Side-chain swaps in a minibinder against gluconate 2-dehydrogenase

The target was gluconate 2-dehydrogenase from Deinococcus.

Target sequence: MTSTQNERAAVLAHLHSPFVSAPTRRVLLERLDARYERQFFTEAEFAQLRSLAVRLLPHDPAEIDLTGTVDHRLHTGVTDGWRYDDTLPDGEAYRALIAALPHDFGSRPEAEQDGAIHALQRAQAHAFEDLLAELTEAFMAHPLTQYRFGYAGFADVPGWPAVTPNTLEPREANAGPGSAAPVTGWEASHAAR

Starting minibinder sequence: SLTPPERLYKLFIELFKVAYEGDPDDPKVQERMQELARQIVDVIENGGSPNEKLLRIFKGLIR

The two are predicted to dock like this:
């Protein structure tokens, strides 16, 4: 089991460093601690979705509230006053995916979970791909995930991280792995592009 | 043998498992994640998924 306290401390230290602007820091701190009340899915649907999300993207739901992030987006989309359609089609599509899962999905052996997931991929390909993409995007936007993927500098981009690899050079050179840290990847590709 | 979408799913889980369990400061862990991300992109480009968002995400992980 990874030491989440050490990783959180590393993220916090970087977010409060001079390398991170105040607006970027605020956004990433909000994501780091984001927790949402369930408001769109039923308790049963939410529990099944959480189990599916953990299988697809291994994480601790207490650490990263991935399912709550999806629930929150669907709920706030419903509450926007002028939207063309009151209910997002993806919300209905996600409920259909969840309904197709066996009732005890999360407690089944991994081979059976994989079989159920492959069945979703075949029967509801569009909805499955949309859910997978949304979960992946939310997961990769989380500061803990970006730390784990080795973003030594949080990029100056809107997503993760707001710091480009070159911002690592201004930190005191004696602080650690320096330019040897994983300096490419996520933040460069997520810079508004 | 696995279809391209099933290969994509298997590689996907392995990548995020490595990210979850591995030490992010270990260069071997980082290289493994890079290799898996490249394989995921290859599978997506060869019919594993029509989803442009997934392709963009994983291309962004590759150095």
């Amino acid at each position: 089991m990874t030491s989440t306290q050490n990783e959180r401390a590393a993220v916090l230290a970087h977010l409060h460093s001079p390398f991170v602007s105040a607006p970027t820091r605020r956004v990433l701190l909000e994501r780091l601690d984001a927790r949402y009340e369930r408001q769109f899915f039923t308790e049963a649907e939410f529990a099944q979705l959480r189990s599916l999300a953990v299988r697809l993207l291994p994480h601790d739901p207490a650490e990263i509230d991935l399912t709550g992030t999806v629930d929150h987006r669907l709920h706030t989309g419903v509450t926007d006053g002028w939207r063309y359609d009151d209910t997002l089609p993806d919300g209905e599509a996600y409920r259909a995916l969840i309904a197709a899962l066996p009732h005890d999905f999360g407690s089944r052996p991994e081979a059976e979970q994989d079989g159920a997931i492959h069945a979703l991929q075949r029967a509801q390909a569009h909805a499955f791909e949309d859910l997978l993409a949304e979960l992946t995007e939310a997961f990769m936007a989380h500061p803990l995930t970006q730390y784990r993927f080795g973003y030594a500098g949080f990029a100056d981009v809107p997503g993760w991280p707001a710091v480009t690899p070159n911002t690592l050079e201004p930190r005191e050179a004696n602080a650690g792995p320096g330019s040897a840290a994983p300096v490419t990847g996520w933040e460069a590709s997520h810079a508004a592009r | 043998s696995l279809t391209p979408p099933e290969r994509l799913y298997k590689l996907f889980i392995e990548l995020f498992k490595v990210a979850y369990e591995g030490d992010p400061d270990d260069p071997k862990v980082q290289e493994r994640m890079q290799e898996l991300a490249r394989q995921i992109v290859d599978v997506i480009e060869n019919g594993g998924s029509p989803n442009e968002k997934l392709l963009r995400i994983f291309k962004g992980l590759i150095r």

All structures were computed, and each effect came from comparing predicted interfaces rather than from measurement.

The first candidate carried Q30L in the binder's second helix, where Gln30 formed a hydrogen bond to the backbone of target Arg148. The substitution was predicted to reduce affinity greatly, and the starting design remained the current lead. The variant could not be placed reliably on the target. Leucine has no side-chain amide to make that bond, so the swap may have removed a polar anchor.

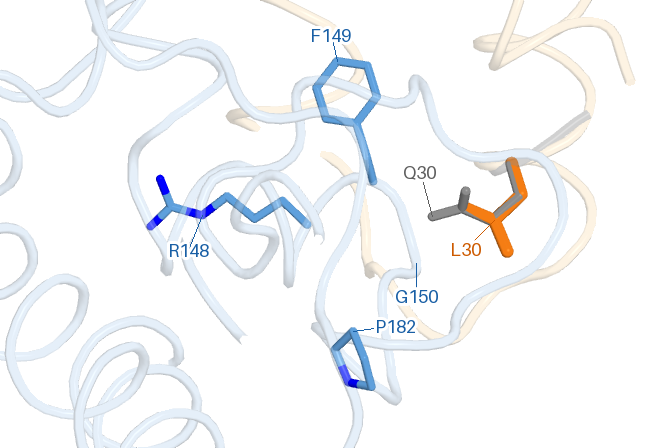
Q30L near target Arg148 and Phe149, with the old side chain in gray, the new one in orange and target residues in blue. Dashes in these pictures mark polar contacts in a single prediction; only those that persist from model to model count as bonds in the text.

The S49H swap changed a binder loop serine that was hydrogen-bonded to target Glu129. In this variant, predicted recognition of the target was about equal to that of the current lead, which was retained. Histidine only grazed Glu129, suggesting that the serine's bond was dispensable.

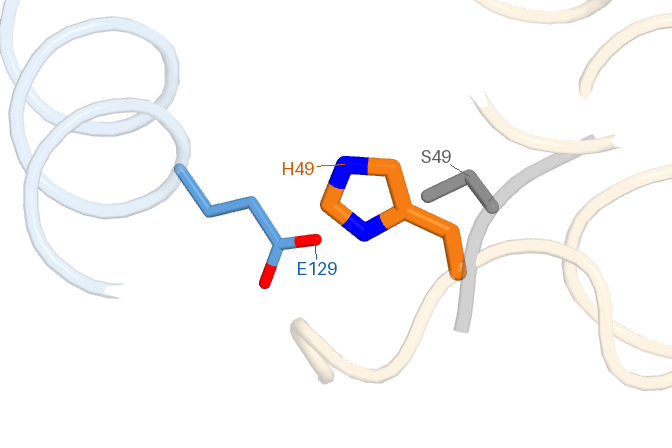
S49H beside target Glu129.

In the binder's first helix, F16Y altered a ring that lay against target Leu57, Phe139, Met140 and Phe149. F16Y seemed to diminish modelled affinity sharply and was set aside. The tyrosine reached target Pro58 but lost Met140, and the binder shifted, separating its Phe12 from target Thr136 and its Ile13 from target Arg55. Tyrosine differs only by a hydroxyl, which this hydrophobic pocket probably had neither the room nor a polar partner to accommodate.

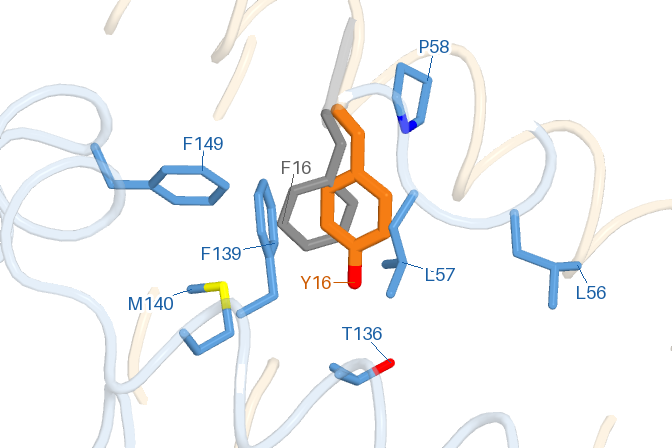
F16Y among target Leu57, Pro58, Phe139, Met140 and Phe149.

One helical turn farther on, Y20R replaced a tyrosine resting on target Pro58 and His59. The substitution was roughly neutral for predicted affinity and was not kept. Arginine retained the His59 contact, while the binder moved and its Gln30 lost the bond to target Arg148. An aromatic ring thus appeared unnecessary here, and the Gln30 bond alone might not explain the result of Q30L.

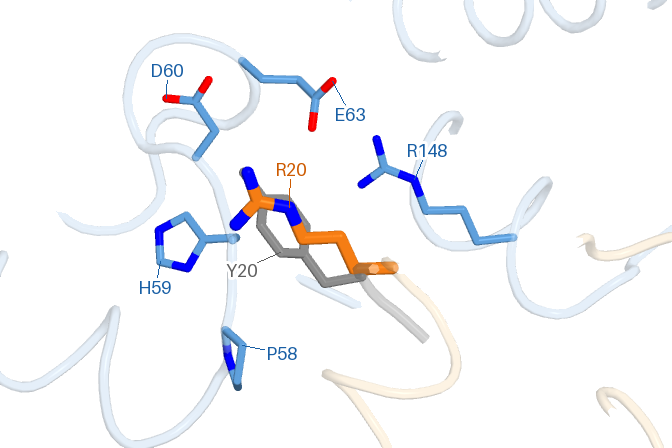
Y20R with target Pro58, His59 and Arg148.

The F12M swap, also in the first helix, exchanged a phenylalanine that contacted target Leu56, Leu57, Leu132 and Thr136. Computed recognition of the target improved, and this candidate became the current lead. Methionine kept only Leu132 and Thr136. Binder Ile13 also parted from target Arg55, binder Leu54 from target Leu132, and binder Asn51 from the backbone of target Glu129. A flexible chain may have fitted more easily, but the contacts did not account for the gain.

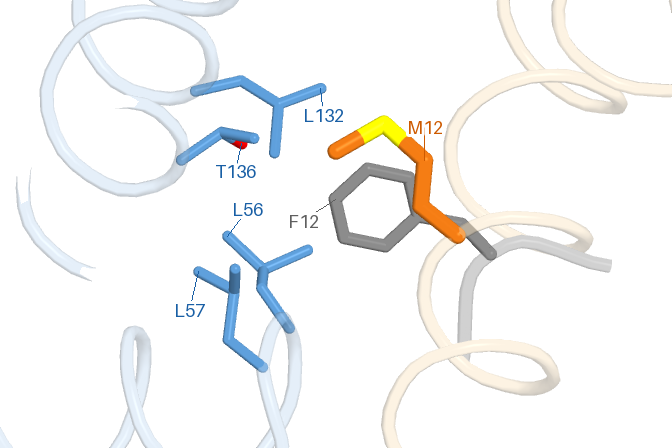
F12M among target Leu56, Leu57, Leu132 and Thr136.

The next candidate combined K17R and P50K. Binder Lys17, in the first helix, had brushed target Pro58, while binder Pro50, in a loop, lay against target Glu129. Together the swaps seemed to enhance predicted affinity, and both joined F12M in the current lead. Arg17 sat near target Arg55, normally an unfavorable pairing of positive charges, and Lys50 made only light contact with Glu129. Binder Ile13 and Leu54 regained their packing against target Arg55 and Leu132, respectively. That recovery may have helped, although neither swap could be credited separately.

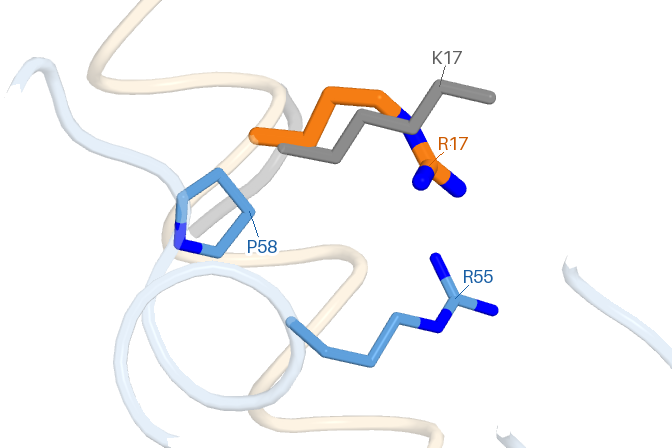
K17R near target Arg55 and Pro58.

With S49I, the binder loop serine that bonded to target Glu129 became isoleucine. The substitution reduced predicted affinity, so serine stayed. Isoleucine scarcely reached Glu129, and the binder shifted, losing the packing of its Pro5 against target Gln121. Because histidine had given up the same hydrogen bond without penalty, the likelier difficulty was a branched, nonpolar side chain beside a charged residue, though the neighboring P50K swap could also have changed what the loop tolerated.

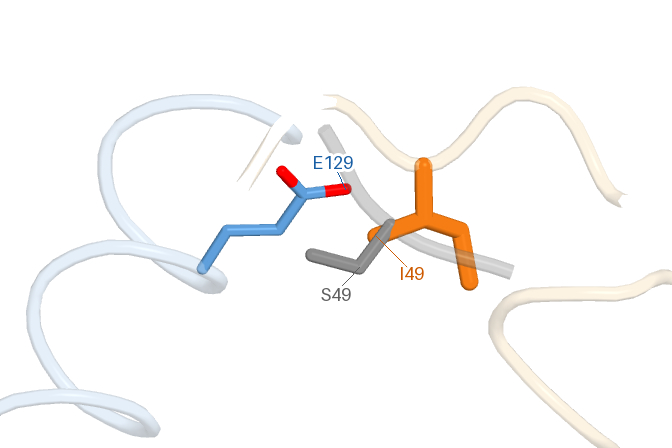
S49I beside target Glu129.

The P24Y swap lay in the loop after the binder's first helix, where proline nestled against target Tyr147 and Arg148. In this variant, modelled recognition was poorer than in the current lead, and proline was retained. Tyrosine kept both partners, reached target Glu7, and formed hydrogen bonds to Glu7 and Arg148. However, the binder moved and its Pro5 no longer packed against target Gln121. Proline's restraint on the loop backbone may have been worth more than the added bonds.

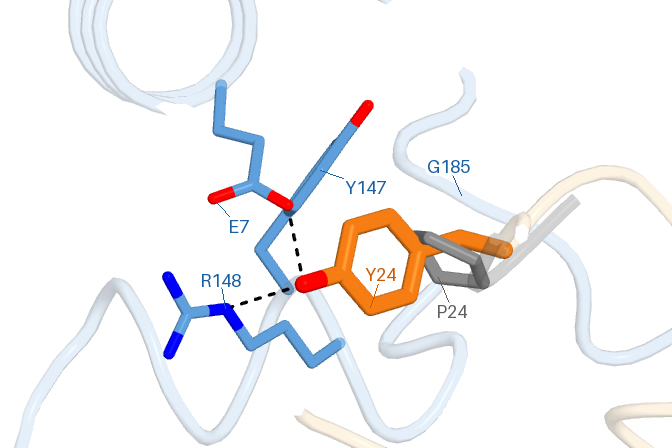
P24Y with target Glu7, Tyr147 and Arg148.

At the binder's C terminus, R63F replaced an arginine in glancing contact with target Tyr151 and Ala152. R63F seemed to diminish computed affinity severely and was dropped. Phenylalanine settled against target Pro177 in a shifted arrangement that drew binder Tyr9 away from target Gln121 and Phe128 and brought binder Lys10 near the similarly charged target Arg55. The new hydrophobic contact at the edge may have pulled the rest of the interface out of register.

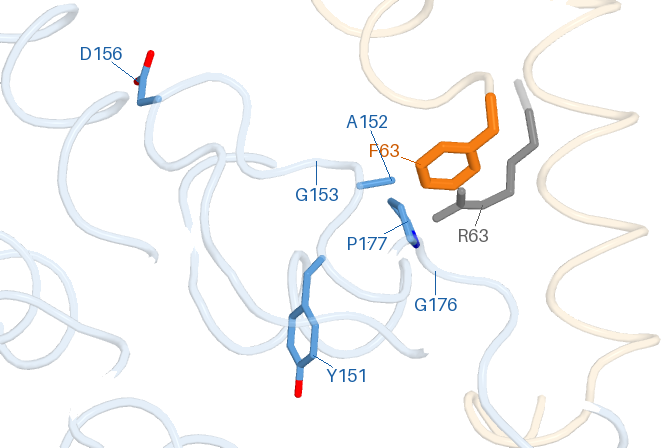
R63F near target Tyr151, Ala152 and Pro177.

The Y9V swap shortened a first-helix residue that, in the current lead, touched target Leu56, Ile117, Gln121 and Phe128. The substitution was predicted to enhance affinity and was carried forward with F12M, K17R and P50K. Valine contacted only Phe128, and the binder repositioned, giving up the packing of its Pro5 against target Gln121. A smaller hydrophobic group perhaps let the helix seat more comfortably. Since the same Pro5 contact had disappeared with S49I and P24Y, its loss was unlikely to explain those results by itself.

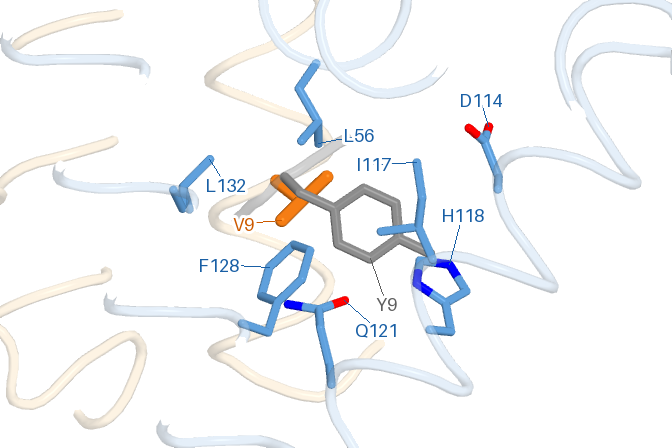
Y9V among target Leu56, Ile117, Gln121 and Phe128.

In the loop between the binder's first two helices, D25F replaced an aspartate that skimmed target Tyr147. Predicted recognition was comparable to that of the current lead, which stood unchanged. The binder shifted, and the new ring lay against target Tyr147, His190 and Arg193. Extra packing at this peripheral site apparently offered no net benefit.

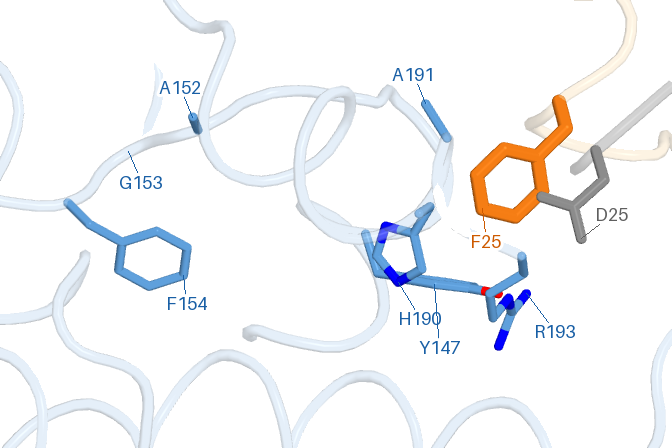
D25F with target Tyr147, His190 and Arg193.

The K59Y swap changed a lysine in the binder's third helix that had no lasting contact with the target. It seemed to leave modelled affinity intact and was not adopted. Tyrosine found no regular partner either, which probably explained why trading a charge for a ring mattered little.

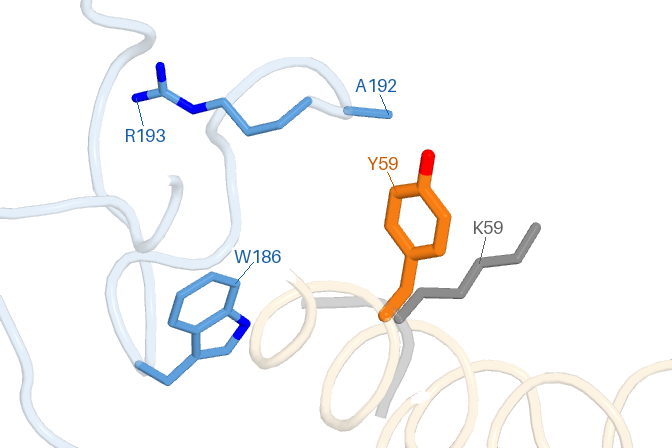
K59Y shown with target Trp186, Ala192 and Arg193.

Another third-helix candidate paired R56L with I57N. Binder Arg56 had no consistent target partner, whereas Ile57 rested against target Thr136 and Glu137. The double substitution was about neutral for predicted affinity, and neither swap was kept. Leu56 remained unengaged, while Asn57 bonded to the backbone of target Ala133 and touched Glu137 and Met140. Other gains included a hydrogen bond from binder Asn51 to target Asp130. The new contacts may have offset the loss of isoleucine's hydrophobic surface, but the two swaps were not tested apart.

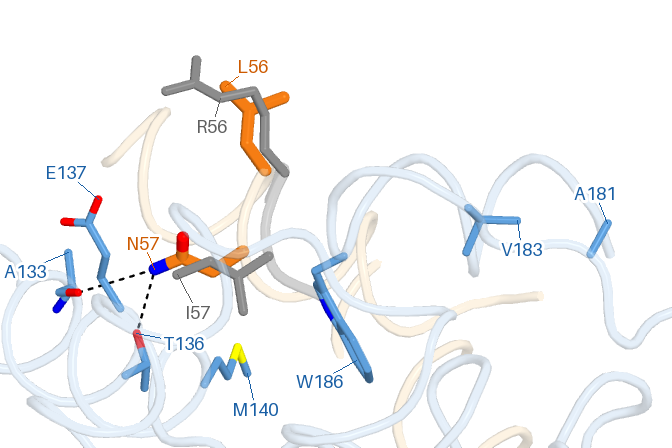
R56L and I57N with target Ala133, Thr136, Glu137 and Met140.

Near the binder's C terminus, I62L altered a loop residue that did not steadily engage the target. Computed recognition essentially matched that of the current lead, so isoleucine stayed. Leucine was equally uninvolved, as might be expected of an isomer placed outside the contact surface.

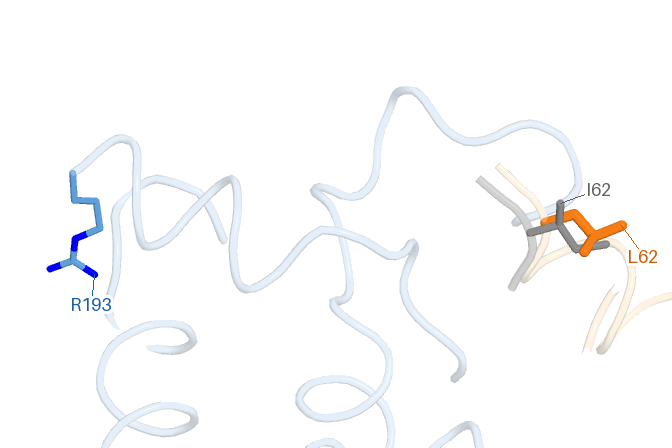
I62L shown with target Arg193.

The M12Y swap put a ring back in the binder's first helix, where Met12 by then contacted only target Leu132. M12Y seemed to leave predicted affinity intact, and methionine was retained. Tyrosine lay against target Leu56, Leu57 and Leu132 and formed a hydrogen bond to Thr136, which lost its contact with binder Leu54. Ring size alone therefore seemed a poor explanation for the earlier F12M result. Methionine's flexibility and tyrosine's hydroxyl may have been different ways to suit a partly polar site, although the surrounding design had changed between the comparisons.

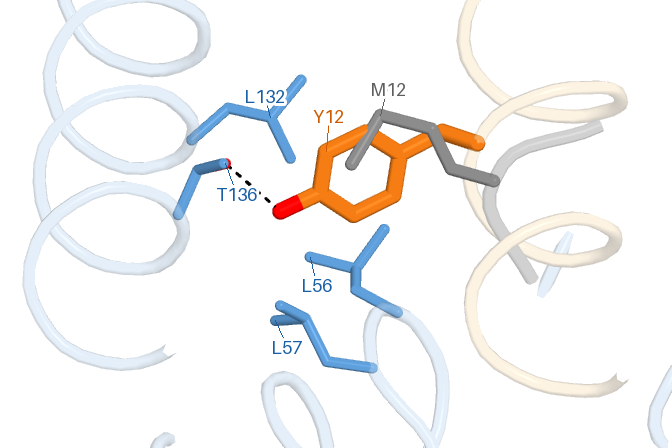
M12Y among target Leu56, Leu57, Leu132 and Thr136.

The Y20H and S49Y swaps were made together. Binder Tyr20 had rested on target Pro58 and His59, and binder Ser49 had bonded to target Glu129. The pair was predicted to be about neutral for affinity and was not carried forward. His20 kept both partners, and Tyr49 lay against Glu129, while the binder shifted and its Lys50 lost a backbone hydrogen bond to that glutamate. Packing may have stood in for the lost bonds, though opposing effects of the two swaps could not be excluded.

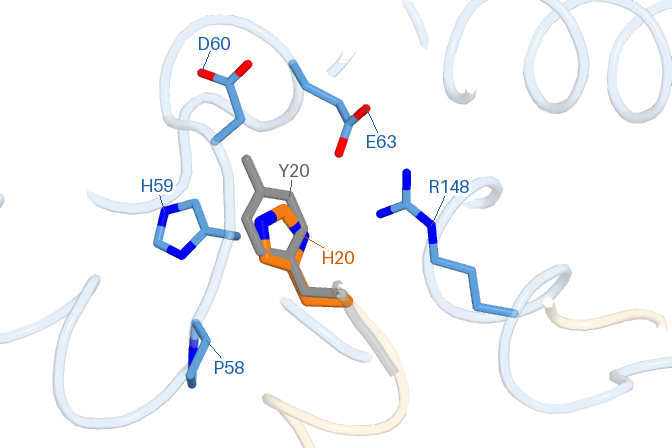
Y20H with target Pro58 and His59.

The best design overall carried Y9V, F12M, K17R and P50K. It ranked far above the starting design in predicted binding, and its interface was modelled with confidence.

Final minibinder sequence: SLTPPERLVKLMIELFRVAYEGDPDDPKVQERMQELARQIVDVIENGGSKNEKLLRIFKGLIR

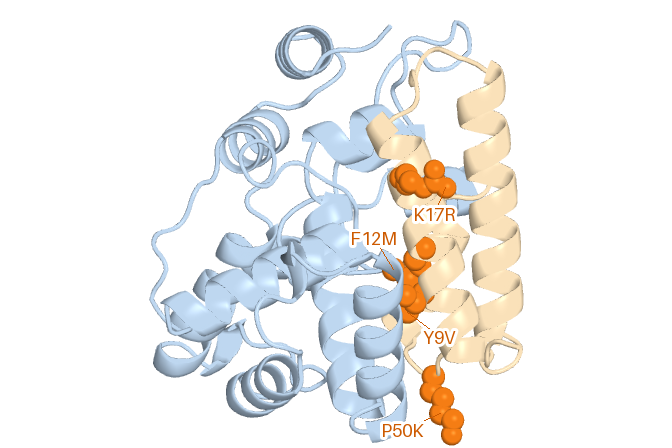
The whole final complex, with the target in pale blue, the binder in pale orange and side chains that differ from the start as orange spheres.

The predictions favored a binder with a closely fitted hydrophobic face on its first helix. That meant a small valine at position 9 against target Phe128, methionine or tyrosine at 12 against target Leu132, and phenylalanine at 16 in the pocket of target Leu57, Phe139, Met140 and Phe149. Binder Leu15, Ala19, Met33 and Leu61 also surrounded target Phe149, and binder Glu6 and Lys53 formed salt bridges with target Arg122 and Glu137, respectively, although none of these positions was varied.

Around that core, the predictions favored keeping binder Gln30 and Pro24 beside target Arg148, and taking binder Arg17 and Lys50 as a pair. Binder position 20 accepted tyrosine or arginine, and position 49 serine or histidine, with His20 and Tyr49 also tolerated together. The changes to avoid were a ring hydroxyl at 16, leucine at 30 and phenylalanine at 63, followed by tyrosine at 24 and isoleucine at 49. Aromatic rings added at the periphery brought no predicted gain, even when they made new contacts.